# A nanobody against a Rheinheimera MoaD/ThiS family protein

The target, a MoaD/ThiS family protein from Rheinheimera: MNQAPVTEVLFFASLREAMQIGNLKLTLTKPVEVKDLILMIAGQSALFAAALTERELLVAINEQLASQQSMVQPGDTIALFPPVTGG

The starting nanobody: QVQLQESGGGLVQAGGSLRLSCAASGTTISNDLLGWYRQAPGKEREFVATIISSGVTNYADSVKGRFTISRDNAKNTVYLQMNSLKPEDTAVYYCAVIRRRPKITAYWGQGTQVTVSS

Modelled complex:
């Protein structure tokens, strides 16, 4: 039978280290803004909440740079990564 | 002040149902992530269910299909319907309001005990 598509969130650089995982899979029932997706992940554990609040996060949706107000569709692949320091 | 008051806990036999309620004051829940969490004796607090403002829900694998989170914005209240309860669901259940600001901040209730006898 049909299942809701899997939405995958990838964590890179120091965010990946802080999260202690490289990816997380969610089943979304409808579109959500990136900021709400981040909040949903943060709500899963204190470790995730701490990791996601350390720095501002940049986001790509399906390998294209996006914003925290961008919409995530069920089945999208989202990459989260911290901004590069030094600039 | 954000204040959260849980109710609806109690003793129930395995296979039974309970409905938890969490009334919020000092904030409007319509714009936040709302969640239920639980802590069993000797274990860390774990995620149970969340709902965001758009109505999208997320559940721990251990409760998926048995528990339903919902909210009533007019009553500023979040609910957890717990069906097909198992002894391993025994825990103190906490509701939380999680706000996005420059920094994610969680506000917690005092908890309500749920005990499921075998």
């Amino acid at each position: 039978m049909n299942q809701a598509p899997v939405t995958e969130v990838l964590f890179f650089a120091s965010l990946r280290e802080a999260m202690q995982i490289g990816n997380l899979k969610l089943t979304l029932t409808k579109p959500v803004e990136v900021k709400d997706l981040i909040l949903m992940i943060a709500g899963q554990s204190a470790l995730f909440a701490a990791a996601l609040t350390e720095r501002e996060l940049l986001v790509a949706i399906n390998e294209q740079l996006a914003s925290q107000q961008s919409m995530v569709q069920p089945g999208d692949t989202i990459a989260l990564f911290p901004p590069v320091t030094g600039g | 002040q954000v204040q959260l008051q849980e109710s609806g806990g109690g003793l129930v036999q395995a296979g039974g149902s309970l409905r938890l309620s969490c009334a919020a004051s000092g904030t409007t829940i319509s714009n936040d992530l709302l969640g239920w969490y639980r802590q069993a004796p000797g274990k860390e607090r774990e995620f149970v269910a969340t709902i965001i403002s758009s109505g999208v829900t997320n559940y721990a694998d251990s409760v998926k299909g048995r528990f339903t989170i919902s909210r009533d914005n007019a009553k500023n209240t979040v609910y957890l319907q717990m069906n097909s309860l198992k002894p391993e669901d025994t825990a103190v259940y906490y509701c939380a309001v999680i706000r996005r600001r420059p920094k994610i901040t969680a506000y917690w209730g005092q908890g309500t005990q749920v005990t499921v006898s075998s």

The site centres on a helical stretch of the target from D36 to Q44, where L39 and M40 offer nonpolar surface. It is flanked by a loop carrying K30, P31 and V32, and by a second helical segment that runs through A49, L52 and T53 into a loop at E54. Residues are numbered sequentially along each chain, without an antibody numbering scheme.

In the starting binder, L33 of CDR1 rests on the target's L39 and M40, while CDR2 covers M40 and the K30 loop. Framework residue Y37 hydrogen-bonds to the backbone of target G43, and its neighbour F47 lies against target Q44. From CDR3, R100 and I104 reach the target's K35, L39, A42 and T53.

All structures and binding effects here are computed, not measured, and may be mistaken.

## The surface around target M40

Round 1. If N58Y is engineered into the binder, the target is predicted to find it a looser partner. In CDR2, the original asparagine lies against the target's M40. The tyrosine variant cannot be placed on the target with confidence, so its contacts are unknown. A large ring may be hard to accommodate beside the methionine, and N58 stays.

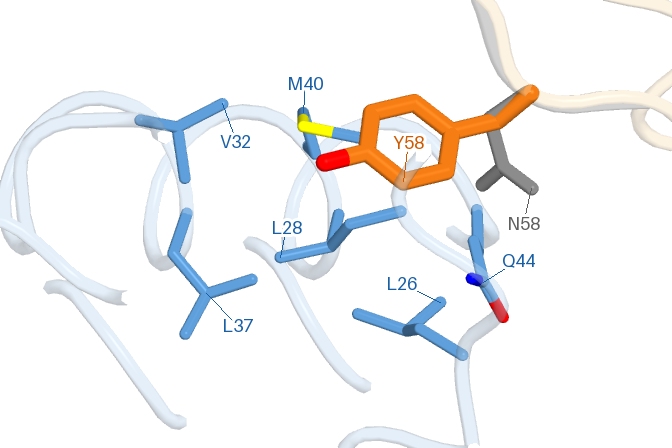
N58Y laid onto the earlier design's pose near target V32, M40 and Q44, with the old side chain gray, the new one orange and target residues blue. These views use one predicted model apiece and draw its polar contacts as dashes; the text counts only contacts that most of the models share.

Round 2. With I52Y and I104T together, the predicted direction of binding is downward. The binder's I52, in CDR2, contacts target D36 and M40, and its I104, in CDR3, contacts target L39, A42 and T53. Again no reliable pose emerges. One change adds bulk and the other trades nonpolar surface for a hydroxyl, and either could be responsible. Both isoleucines remain.

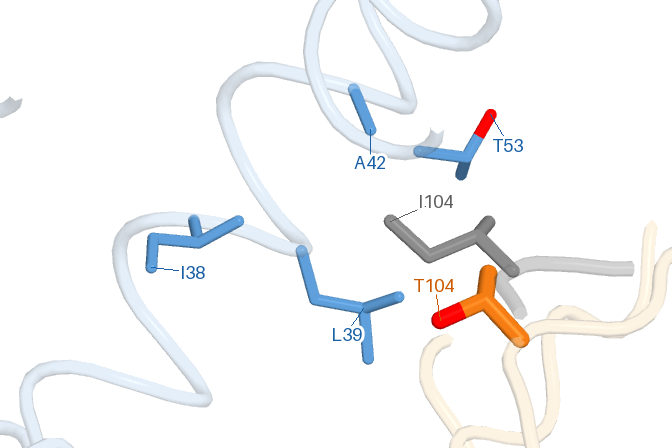
I104T laid onto the earlier design's pose, with target I38, L39, A42 and T53.

Round 3. Evaluated with L33F, the binder is predicted to bind more weakly than the best design so far, still the starting one. The CDR1 leucine sits directly on target L39 and M40, whereas the variant's placement is uncertain. Phenylalanine is also hydrophobic, which suggests that the difficulty lies in its size or rigid shape.

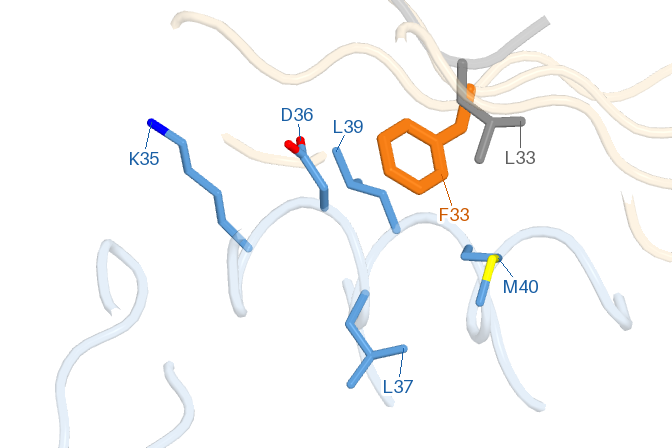
L33F with target K35, D36, L37, L39 and M40.

Round 4. Here L33W lowers predicted binding. Tryptophan puts a still larger ring where leucine meets target L39 and M40, and it too leaves the complex without a dependable model. The two aromatic changes together suggest that there is little spare room between this position and the helix. Neither is kept.

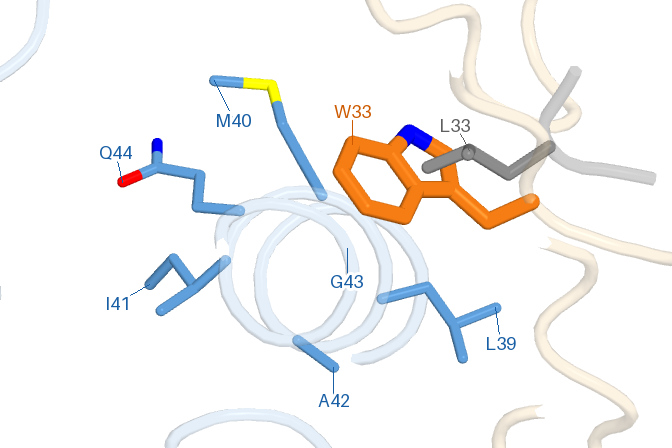
L33W with the target stretch from L39 to Q44.

Round 5. The binder with V56L is expected to bind the target less avidly than the best design so far. This CDR2 valine nestles among target K30, V32 and M40, where the loop meets the helix. The leucine variant has no trustworthy pose, so one can only infer that a compact side chain suits the junction better than a longer one. The starting design stands.

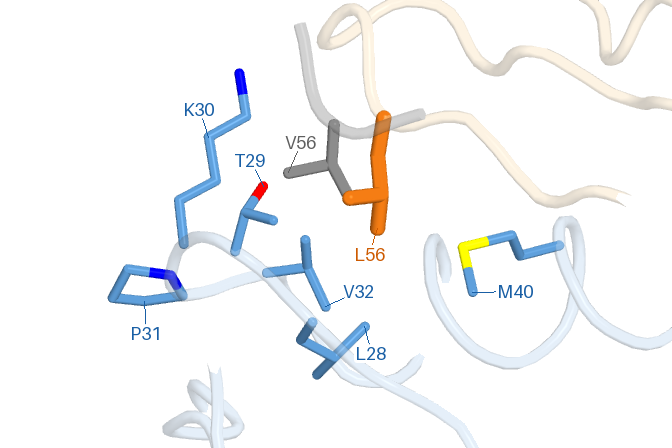
V56L with target M40 and the loop from L28 to V32.

## CDR3 and the region around target T53

Round 6. The binder bearing P102G is predicted to stick to the target far better than the best design so far. The CDR3 proline makes no lasting contact, and the glycine only grazes target T53. The notable differences lie nearby: binder I104 now reaches target L52 and forms a backbone hydrogen bond with T53, while binder R100 gives up its packing against target K35.

Proline restricts the backbone, whereas glycine allows it an unusually wide range of angles. The likely explanation is that the freed loop settles into a better fit. P102G is carried forward.

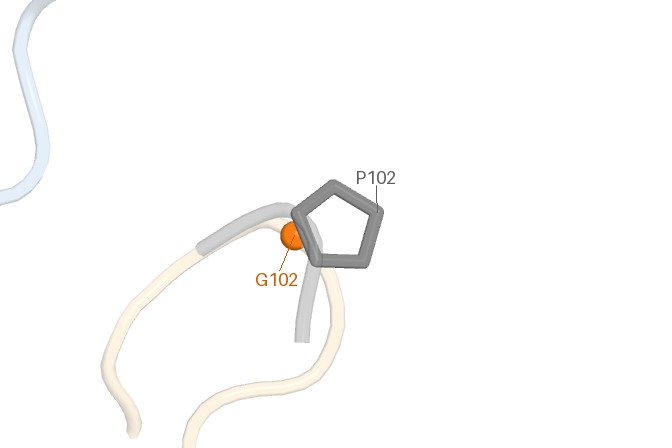
P102G, with no target residue close enough to be drawn.

Round 7. If K103H and I104L are built into CDR3, the target is expected to find the binder a much looser partner. The lysine's light touch on target T53 disappears with histidine. At position 104, isoleucine contacts target L39, A42, L52 and T53, but leucine meets only A49 and T53 and lacks the backbone hydrogen bond. Binder I52 also loses a contact with target V32.

Leucine and isoleucine differ only in their branching, so the altered contacts hint that shape matters here, although the histidine may share responsibility. Both changes are dropped.

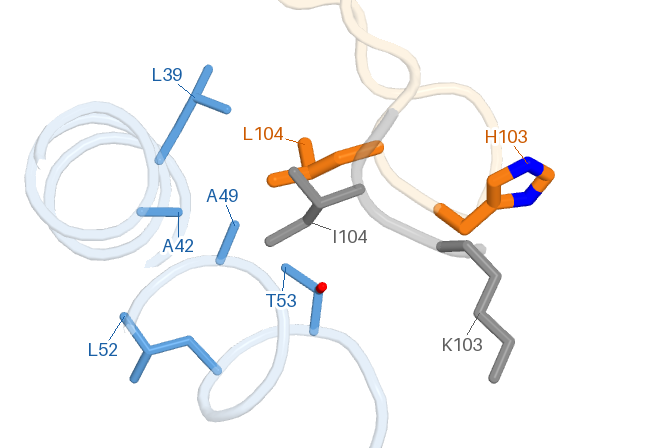
I104L and K103H with target L39, A42, A49, L52 and T53.

Round 8. For G55N with R100F, the computed direction of binding is steeply downward. In CDR2, the glycine's faint contact with target K30 is gone. In CDR3, the arginine only skims the target, while phenylalanine lies against K35, I38, L39 and Q68.

That added packing comes with losses elsewhere. Binder N58 leaves target M40, and binder I104 loses both target L39 and its backbone hydrogen bond to T53. The ring may gain its contacts by displacing its neighbours, though the effect of removing the glycine cannot be separated out. Neither change is retained.

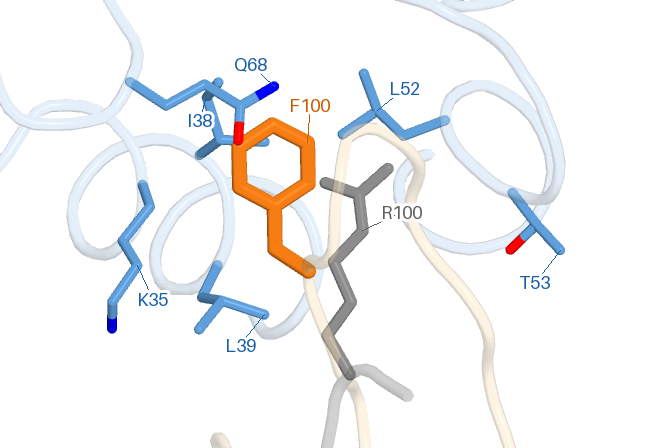
R100F with target K35, I38, L39, L52, T53 and Q68.

Round 9. Evaluated with A106F, the binder is predicted to bind more strongly than the best design so far. The CDR3 alanine has no consistent contact, but phenylalanine reaches target G43 and A49. Such small residues leave a shallow surface that a flat ring can cover, which probably explains why bulk is welcome here. Binder R100 also gains a hydrogen bond to the backbone of target L52. A106F joins P102G.

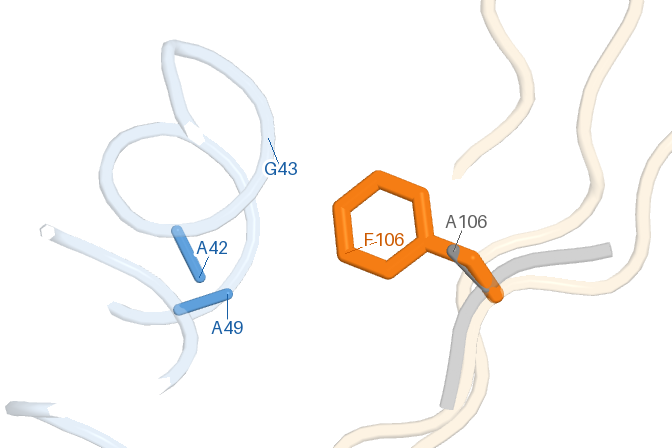
A106F with target A42, G43 and A49.

Round 10. Here K103R keeps predicted binding about steady. The binder's lysine just brushes target T53, while arginine lies against target E54 and forms a salt bridge with it. Charge pairs at the edge of an interface often yield little, because both partners give up water and freedom of movement, and that may be the case here. K103 stays.

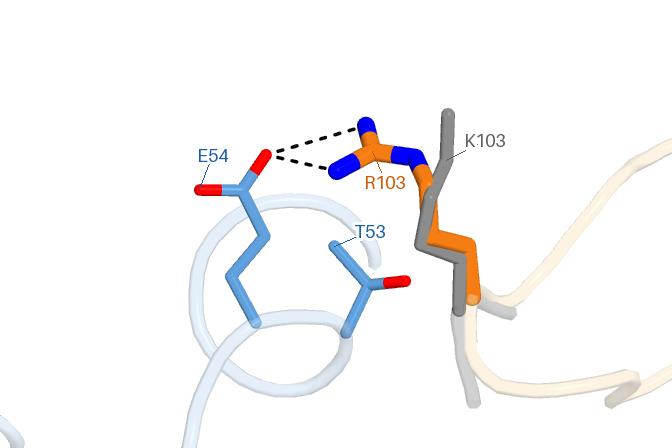
K103R with target T53 and E54.

## The target's K30 loop and central helix

Round 11. The binder with S53A and T57S in CDR2 should, by prediction, bind about as avidly as the best design so far. Neither serine nor alanine at position 53 engages the target consistently, and threonine and serine at 57 both make only glancing contact with target M40. Binder S54 loses its backbone hydrogen bond to target K30 at no evident net cost. These side chains seem peripheral, and the changes are not adopted.

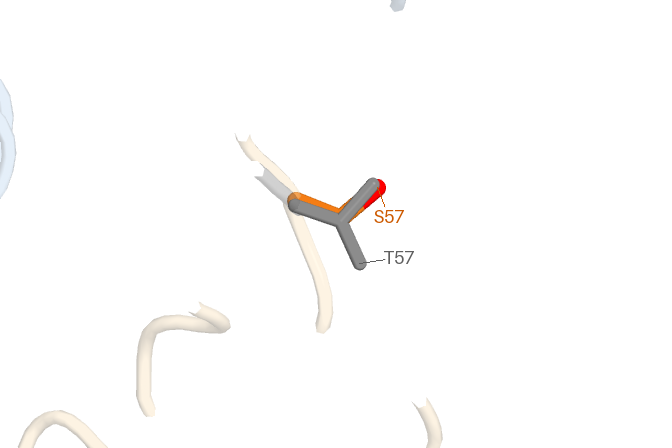
T57S, with no target residue near enough to be shown.

Round 12. The binder bearing L33A and S54N is modelled as sticking better than the best design so far. In CDR1, alanine keeps the leucine's contact with target L39 but no longer reaches M40. In CDR2, asparagine preserves the serine's backbone hydrogen bond to target K30, rests against that residue, and adds a hydrogen bond to the backbone of P31.

The longer amide plausibly suits the loop's exposed backbone, and a smaller residue at 33 agrees with the crowding inferred earlier. Neither change is tested alone, so the gain belongs to the pair, and both are carried forward.

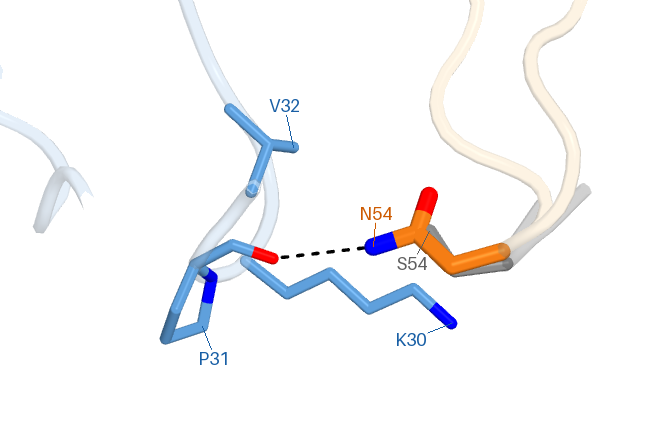
S54N with target K30, P31 and V32.

Round 13. If K103R and F106Y are introduced, the target is predicted to find the binder an essentially unchanged partner. Arginine again replaces a slight contact with target T53 by a salt bridge to E54. Tyrosine covers target G43 and A49 as phenylalanine does, and adds hydrogen bonding to the backbone of A42 and G43. Binder I98 also comes to rest on G43.

The new polar contacts may merely repay the cost of shedding water. The design keeps K103 and F106.

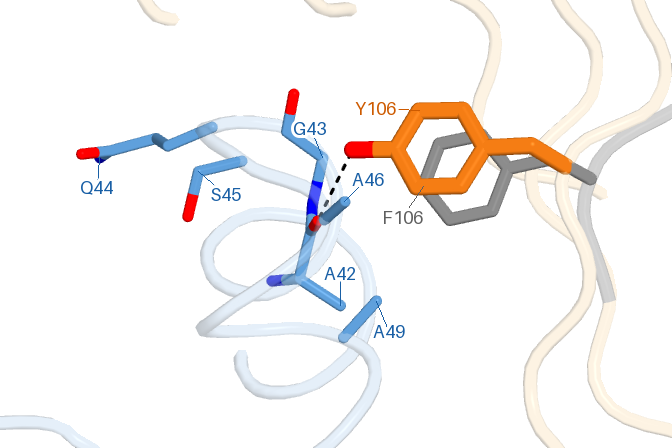
F106Y with the target stretch from A42 to A46, and A49.

## The target backbone from L52 to E54

Round 14. With N58D and R100L, predicted binding moves downward. In the best design so far, binder R100 hydrogen-bonds to the backbone of target L52, T53 and E54. Leucine has no side-chain donor and instead lies against target K35 and L39. The aspartate in CDR2 retains the contact with target M40 and adds a hydrogen bond to Q44.

Elsewhere, binder S53 bonds to target D36 and binder I98 meets L39, but binder F106 leaves target G43. The lost arginine bonds are a plausible cause of the decline, though the pair alone cannot establish this. Both changes are set aside.

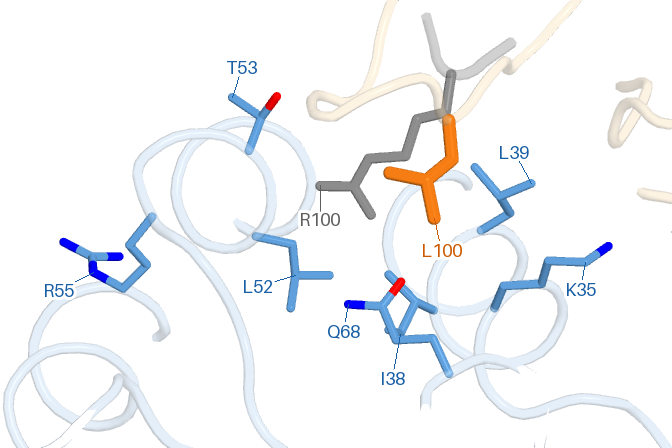
R100L with target K35, I38, L39, L52, T53, R55 and Q68.

Round 15. Evaluated with R100P, the binder is predicted to bind far more weakly than the best design so far. Proline contacts only target L39, and the arginine's hydrogen bonds vanish. Binder I104 also loses target L52 and its backbone bond to T53. Besides removing the donors, proline probably constrains CDR3 in a way that disturbs its fit. The arginine is retained.

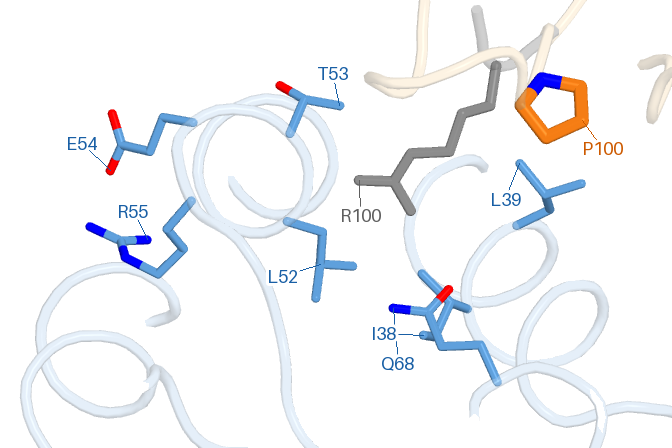
R100P with target I38, L39, Q68 and the stretch from L52 to R55.

Round 16. Here R100L, on its own, sharply lowers predicted binding. Leucine again exchanges hydrogen bonds to the target backbone for packing against K35 and L39. New contacts from binder F47 to target G43, S53 to D36 and I98 to L39 do not compensate.

Arginine's guanidinium group is well suited to the free carbonyls at the end of a helix, a role that none of the nonpolar replacements can fill. The milder decline in round 14 suggests that N58D offsets part of the loss, but it is never tried beside R100. R100L is discarded.

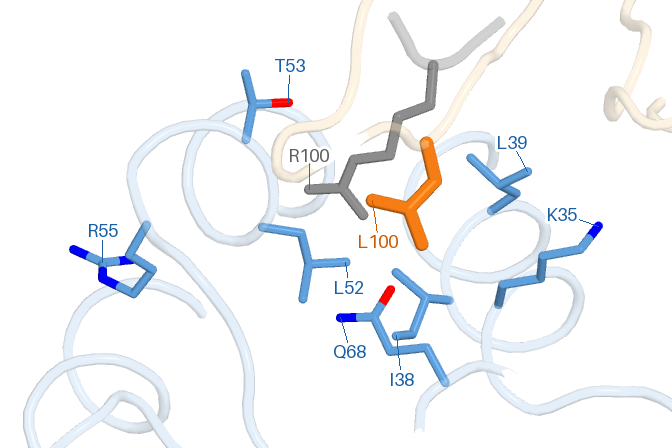
R100L as a single change, with target K35, I38, L39, L52, T53, R55 and Q68.

## The whole interface

The best design overall comes from round 12 and carries L33A, S54N, P102G and A106F. It is predicted to bind far better than the starting nanobody, and its interface is modelled with confidence.

Its sequence: QVQLQESGGGLVQAGGSLRLSCAASGTTISNDALGWYRQAPGKEREFVATIISNGVTNYADSVKGRFTISRDNAKNTVYLQMNSLKPEDTAVYYCAVIRRRGKITFYWGQGTQVTVSS

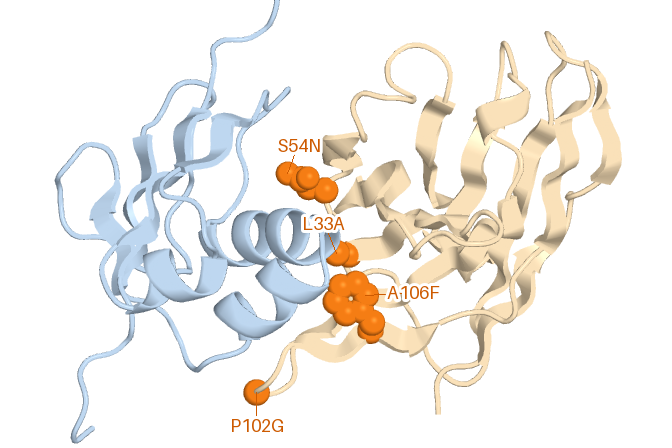
The final complex, with the target pale blue, the binder pale orange and the side chains that differ from the start as orange spheres.

The predictions favor a binder whose CDR3 fits closely against the target's L39 to T53 region. That means arginine at 100 to bond with the backbone of target L52 to E54, glycine at 102 for apparent flexibility, isoleucine at 104 for nonpolar packing, and an aromatic ring at 106 over target G43 and A49.

Around target L39 and M40, they favor modestly sized side chains, namely the binder's I52, V56 and N58, with A33 accompanied by N54 to engage the backbone of the K30 loop. Framework Y37 and F47 stay against target G43 and Q44, though neither is varied.

They argue against aromatic bulk at 33 or 58, a longer side chain at 56, proline at 102 and nonpolar replacements at 100. A salt bridge from 103 to target E54 offers no clear predicted gain, and added contacts are a poor bargain when they displace those CDR3 already makes.